The target was a sulfotransferase family protein from Nocardioides psychrotolerans.

Target sequence: MDAQFDRASHVGDKLTVARLQVLWEQHPTARFVCIVRDVAEVAASWDRRATTVTDRGWPESLDARKAVEFWNQHNARIRRAARIRPEQVAVVEHSSFFGDPDAHALRRVLAGLDLAVTPEVETAFAAAHARYADVSAQERLLSAEAQLFLERHADLRLWRSLRRLAG

Starting nanobody, numbered sequentially along the chain: QVQLQESGGGLVQSGGSLRLSCAASRNIDSLNGMGWYRQAPGNQRELVASIFDDGEIYYVDSVKGRFTISRDIAENTVYLQMNSLNPEDTAVYYCKGTRKRGYRVTQYWGKGTQVTVSS

Co-folded model of the target and the binder:
Amino acid sequence: MDAQFDRASHVGDKLTVARLQVLWEQHPTARFVCIVRDVAEVAASWDRRATTVTDRGWPESLDARKAVEFWNQHNARIRRAARIRPEQVAVVEHSSFFGDPDAHALRRVLAGLDLAVTPEVETAFAAAHARYADVSAQERLLSAEAQLFLERHADLRLWRSLRRLAG
Amino acid sequence: QVQLQESGGGLVQSGGSLRLSCAASRNIDSLNGMGWYRQAPGNQRELVASIFDDGEIYYVDSVKGRFTISRDIAENTVYLQMNSLNPEDTAVYYCKGTRKRGYRVTQYWGKGTQVTVSS
């Protein structure tokens, strides 16, 4: 359970979220933290990975345009899960979670799960925050084509609704 | 705190219509969803219809096509238009609001309004 919970949190912005129904059939009391991310950041990340020769596990077809398609789909699935089982799904925004050096969102999530903030957790978070800060300092620009695609196809009404569920 | 007050219940003949209203004491923009539930004597409270903050609507199959949920954000009110009523619709109808942030979930319930459908 806990390992799948952690993997769902890390993979859930792509495909793992679609499996929450199946996981709940097997583990009806399982609780999930679903991390959601701004569309421009996701698209830029996918686009860079699709064009990077050293990222052999990442197909070129999974670029910024495909990222928006998956972003809309995954956000809709996360919101539905949070509506159906509100006490078993916490929504957390990526930048608010990792960008806060004081870890307020992490502390709220752990408190909601009745888990203590241990020194090991604090150390792991500090490293994750540092990596987030490093990547964020590298400015990423989407092509004009990708930006136009985001503007036309990102479901921002869904995104705003999803952010209002976030703690 | 959000306080919810239903109105519009009553006695109606089979085939008739009623419109329920649920007035909220505070701006409902803070809520992630609102809905109507009903409880007949001897039964568990059941969902009838929901409307969410993005406008998405859900109906239970037994009322689909007969009931319409709507809301007026400016008036902080949610409505349930009930058409083609039959005796199986007889119940106390409750308004519910939900506010969720992370794992924190708060549910607000009205006191209910009686709907009675005679044959």

All structures here were computed, and every effect on binding reflects a prediction model's assessment of the interface rather than a measurement.

The first step, K100Y in CDR3, gave a far poorer predicted binder. The lysine had rested against the target's A82, P86 and L165 and hydrogen-bonded to the backbone of P86 and V89. With tyrosine, the model could not place the nanobody reliably. A rigid ring was probably a poor substitute for a slender chain whose amino tip could reach backbone carbonyls. The starting design remained the template for further edits.

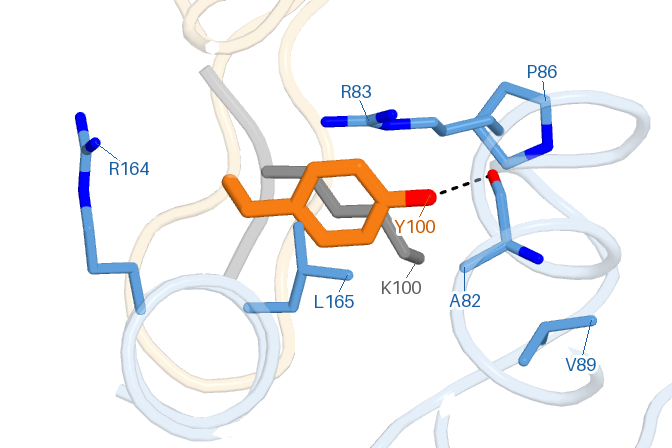
K100Y near the target's A82, P86, V89 and L165, with the old side chain gray, the new one orange and target residues blue. Only one of the repeated predictions is pictured each time, with dashes for its possible hydrogen bonds; the discussion ignores those that don't recur across predictions.

Y58F, in CDR2, left predicted affinity essentially unchanged. Neither ring made lasting contact with the target, so the hydroxyl apparently had little to contribute in this pose. The edit was not kept.

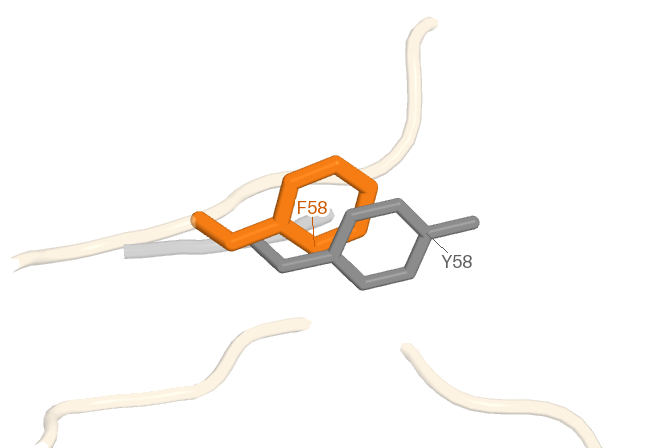
Y58F, with no target residue near enough to be drawn.

The next step combined D29N, E56A and Y103F, and was computed to be about neutral. In CDR1, position 29 lost its backbone hydrogen bond to the target's R164, while in CDR2 the alanine gave up salt bridges to the target's R79 and R83. In CDR3, F103 stayed in the tyrosine's largely hydrophobic site, among the target's V33, V89, A90 and L113, and lay against F32 instead of hydrogen-bonding to its backbone. Gains and losses could have cancelled, but the edits could not be judged separately, and none was carried forward.

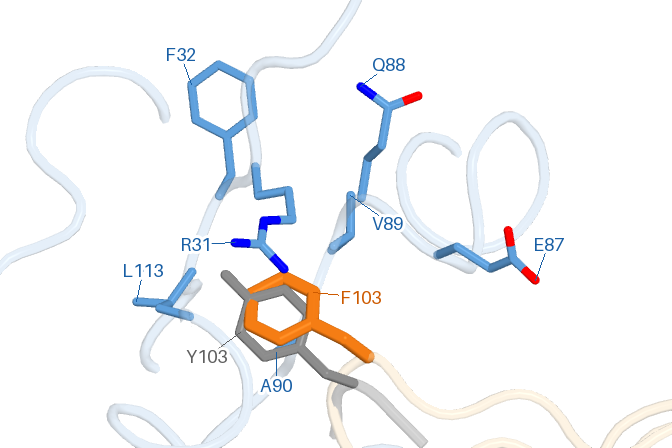
Y103F among the target's R31, F32, E87, Q88, V89, A90 and L113.

With G102N in CDR3, the nanobody was predicted to bind about as tightly as the template. The glycine had formed a main-chain hydrogen bond with the target's L165, whereas the asparagine only grazed the target's R108. The pose shifted, bringing the binder's Y58 onto the target's R80 and I84 while loosening the hold on R164. One set of contacts seemed to have been traded for another, and the template stayed.

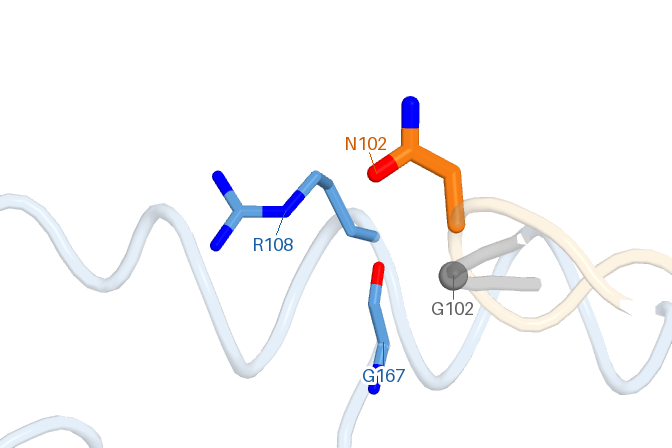
G102N near the target's R108 and G167, with the old binder superimposed on the new pose.

K100G also made little difference to predicted affinity. Glycine kept none of the lysine's contacts, and the nanobody moved, setting its L47 and F52 against the target's I84 and losing contacts with R164 and L165. The lysine was therefore dispensable in a different pose, which suggested that the trouble with tyrosine had been partly its bulk. This edit was dropped too.

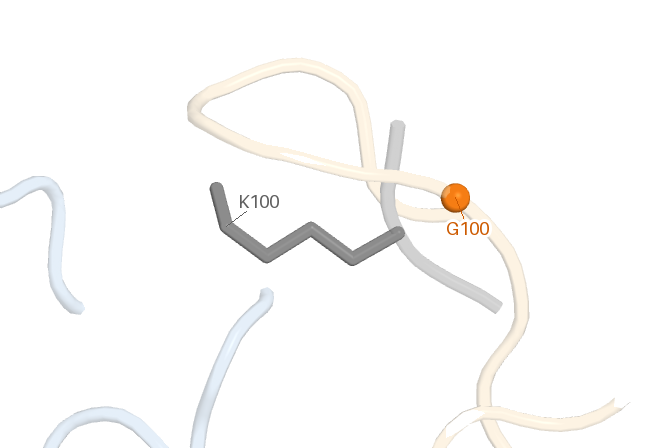
K100G, with the old binder superimposed on the new pose and no target residue within drawing range.

R101P, in CDR3, was computed to be strongly unfavorable. The arginine had lain along the target's R164 and hydrogen-bonded to its backbone, despite their like charges. The proline variant had no dependable docking position. Proline restricts the backbone and lacks an amide hydrogen, so it may have distorted the loop as well as removing those contacts. R101 was retained.

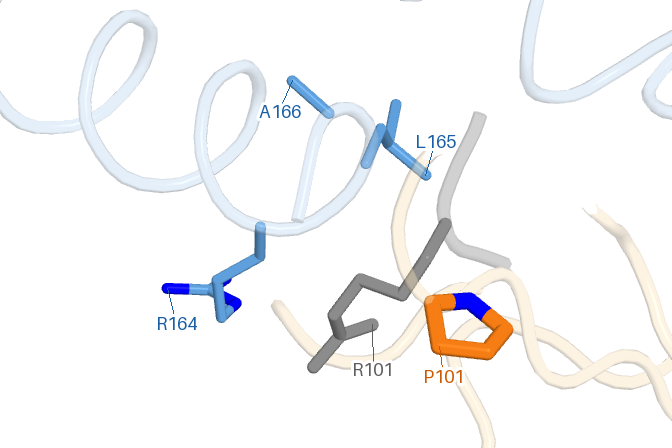
R101P beside the target's R164, L165 and A166.

Predicted affinity was lower with Y103H. The tyrosine had touched the target's R31, V33, Q88, V89, A90, G112 and L113, but histidine left that site and leaned on R108. The binder's R101 also lost its grip on the target's R164. A smaller, more polar ring was presumably less suited to the hydrophobic site, and the template was unchanged.

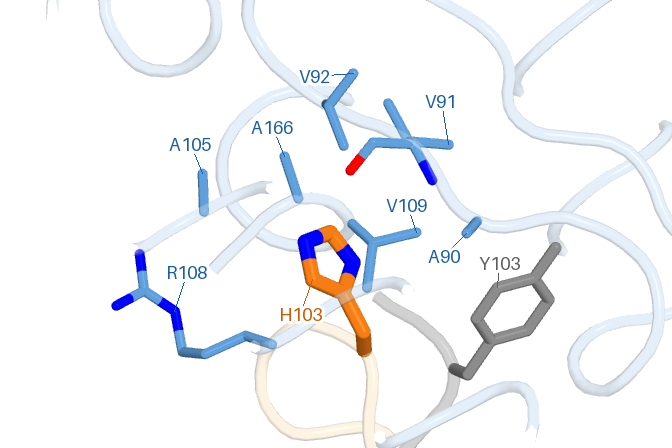
Y103H with the target's A90, V91, V92, A105, R108, V109 and A166.

Y103F on its own made a better predicted binder. Phenylalanine preserved most of the tyrosine's packing and replaced the hydrogen bond to the target's F32 backbone with nonpolar contact to that residue. The gain came despite a few losses elsewhere, including the binder's R101 hydrogen bond to the target's R164. The site appeared to favor a plain hydrophobic ring, perhaps because burying a hydroxyl cost more than its hydrogen bond repaid. This variant became the template.

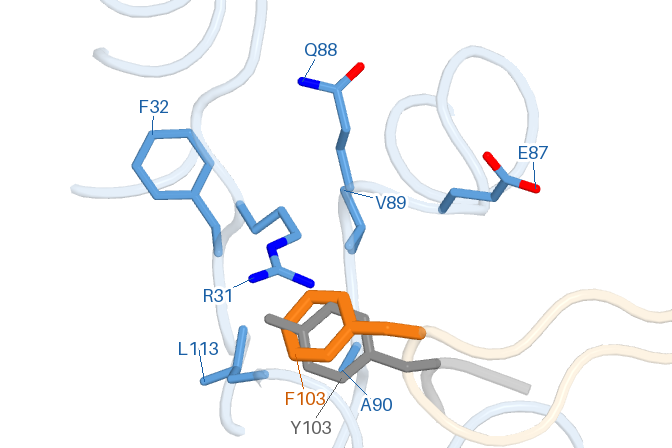
Y103F surrounded by the target's R31, F32, E87, Q88, V89, A90 and L113.

On this template, K100Y was predicted to bind much more weakly. This time there was a pose to inspect: the ring still touched the target's P86 and L165, but the hydrogen bonds to the P86 and V89 backbone were gone. The binder's R101 also came close to the target's R108, a potentially repulsive pairing. Tyrosine seemed to take up the space without supplying the lysine's polar contacts, and K100 stayed.

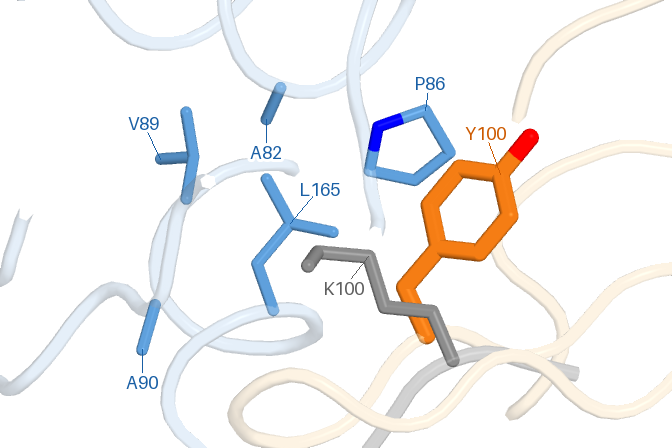
K100Y against the target's A82, P86, V89, A90 and L165.

Together, D54Y, K100R and F103A lowered predicted affinity sharply. In the template, D54 of CDR2 had formed salt bridges with the target's R79 and R83, K100 had bonded to the backbone of P86 and V89, and F103 had filled the hydrophobic site. No convincing complex emerged for the variant. Losing the acid, enlarging the basic tip or removing the ring could each have contributed, and all three edits were discarded.

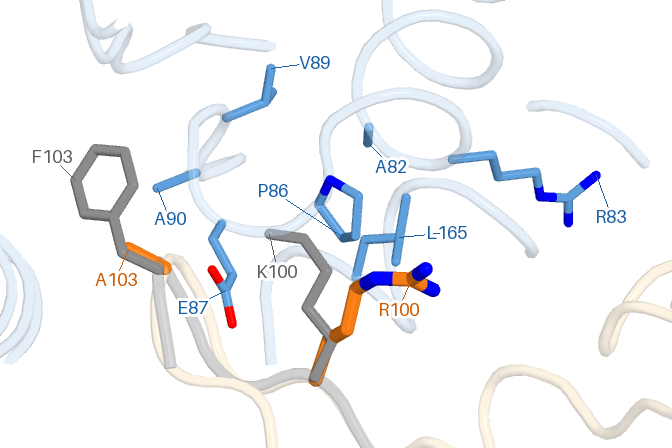
F103A and K100R near the target's A82, P86, V89, A90 and L165, with the variant superimposed on the earlier pose.

The charge reversal E56K was computed to be favorable. The glutamate had formed a salt bridge with the target's R83, which the lysine only brushed. Nearby, the binder's D53 switched its salt bridge from R83 to R79, D54 lost its bridge to R79, and N32 gained a backbone hydrogen bond to R79 and contact with L165. Adding positive charge beside arginines would not normally be expected to help, so the benefit may have come from this rearrangement of the neighbors. K56 joined F103 in the template.

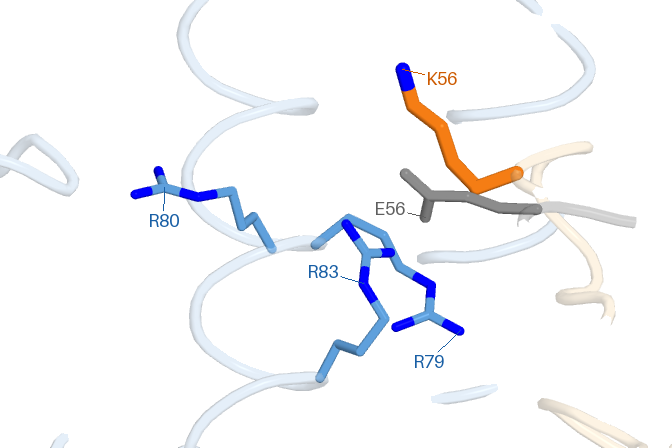
E56K beside the target's R79, R80 and R83.

Adding G102N to that template had no appreciable effect on predicted binding. Glycine had made only glancing contacts, whereas asparagine hydrogen-bonded to the backbone of the target's R108, and the binder's F103 picked up contact with the target's E87. The new bond may simply have offset the cost of burying an amide. The edit was not adopted.

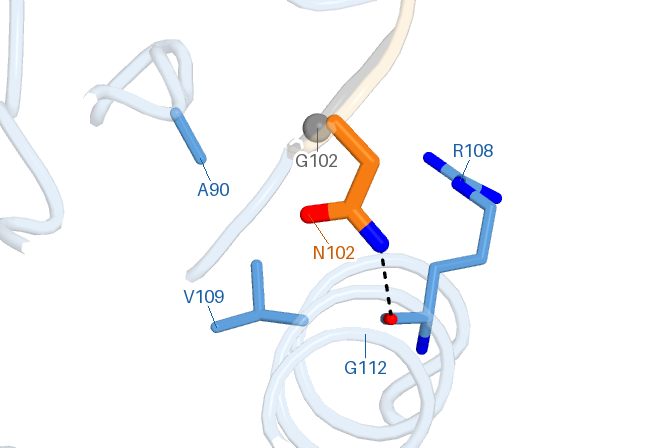
G102N near the target's A90, R108, V109 and G112.

The reversion F103Y produced a much poorer predicted binder. Phenylalanine had been well seated among the target's F32, V33, V89, A90 and L113, but restoring the hydroxyl left the pose uncertain. The direction agreed with the earlier preference for phenylalanine, although the contacts did not explain the severity, since tyrosine had docked in the starting design. That design had E56 rather than K56, so the two positions may have been interdependent. F103 was kept.

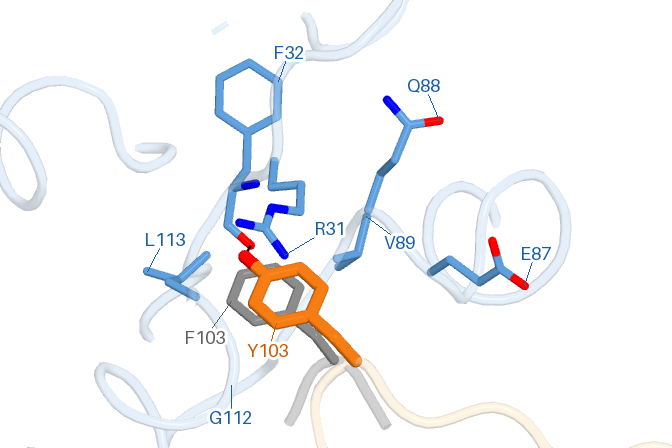
F103Y with the target's R31, F32, E87, Q88, V89, G112 and L113.

A step combining N32F, D54N and G55P was predicted to weaken binding greatly. The binder's N32, in CDR1, had contacted the target's R79 and L165. In CDR2, D54 had paired with R83 and touched R79 and L158, while G55 had skimmed R157. The model found no trustworthy arrangement for the variant. Added bulk, lost charge and a stiffened turn were all plausible causes that could not be separated, and the template stood.

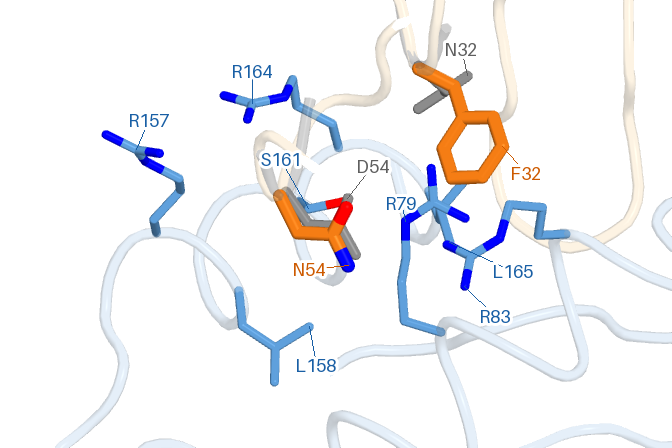
D54N and N32F near the target's R79, R83, L158, R164 and L165, with the variant superimposed on the earlier pose.

With Y58E, G102N and Q107N together, predicted affinity was higher. Y58, which in this template lay against the target's R83 and hydrogen-bonded to it, gave way to a glutamate that formed a salt bridge there, although the binder's K56 now sat close to the same arginine. N102 again bonded to the target's R108 backbone, and the like-charge approach of the binder's R101 to R108 disappeared. Position 107, in CDR3, made no persistent target contact before or after. Since G102N alone had been neutral, the new salt bridge was an attractive explanation, but no variant isolated it. All three edits were kept.

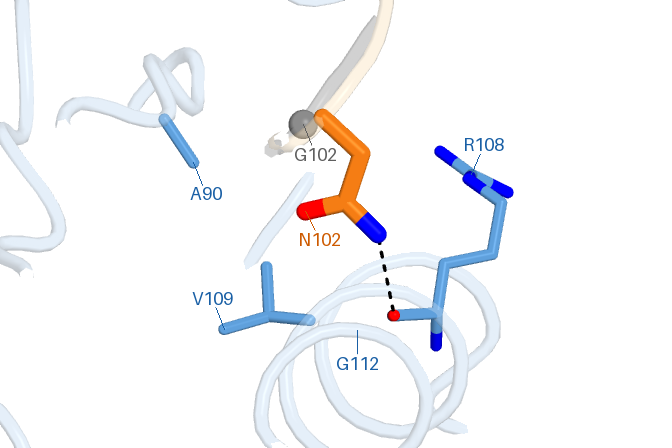
G102N with the target's A90, R108, V109 and G112.

That design, carrying E56K, Y58E, G102N, Y103F and Q107N, was the best of the run. It had a confidently modelled interface and was predicted to bind far more tightly than the starting nanobody.

Final sequence: QVQLQESGGGLVQSGGSLRLSCAASRNIDSLNGMGWYRQAPGNQRELVASIFDDGKIEYVDSVKGRFTISRDIAENTVYLQMNSLNPEDTAVYYCKGTRKRNFRVTNYWGKGTQVTVSS

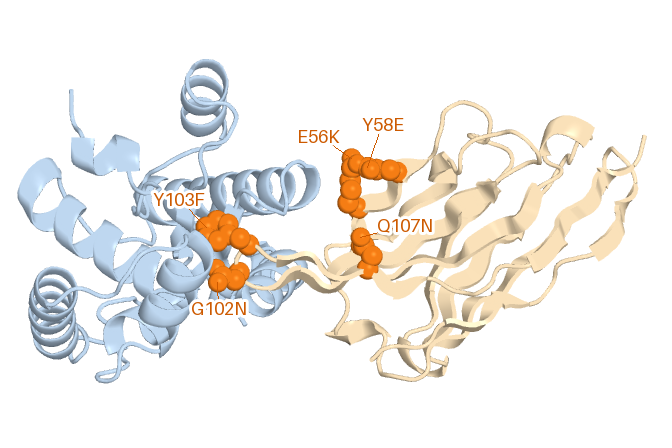
The whole final complex, with the target pale blue, the binder pale orange and the side chains that differ from the start as orange spheres.

Overall, the predictions favored a binder that served two different surfaces of this target. The hydrophobic site around the target's F32, V89, A90 and L113 preferred phenylalanine at binder position 103 over tyrosine or histidine. Beside it, a slender K100 reached the target's P86 and V89 backbone, while V105 rested on P86. Position 102 accepted either glycine or asparagine.

The target's arginine-rich helical face was met by acids, with the binder's D29 pairing with R164, D53 with R79 and R164, and E58 with R83, supported by packing from N32, F52 and D54. Charge matching alone was an incomplete guide, because lysine was favored over glutamate at 56 with F103 in place. The predictions argued against tyrosine at 100, proline at 101 and a polar ring at 103. They also suggested caution in altering N32, D54 or G55, although those were only ever changed alongside other residues.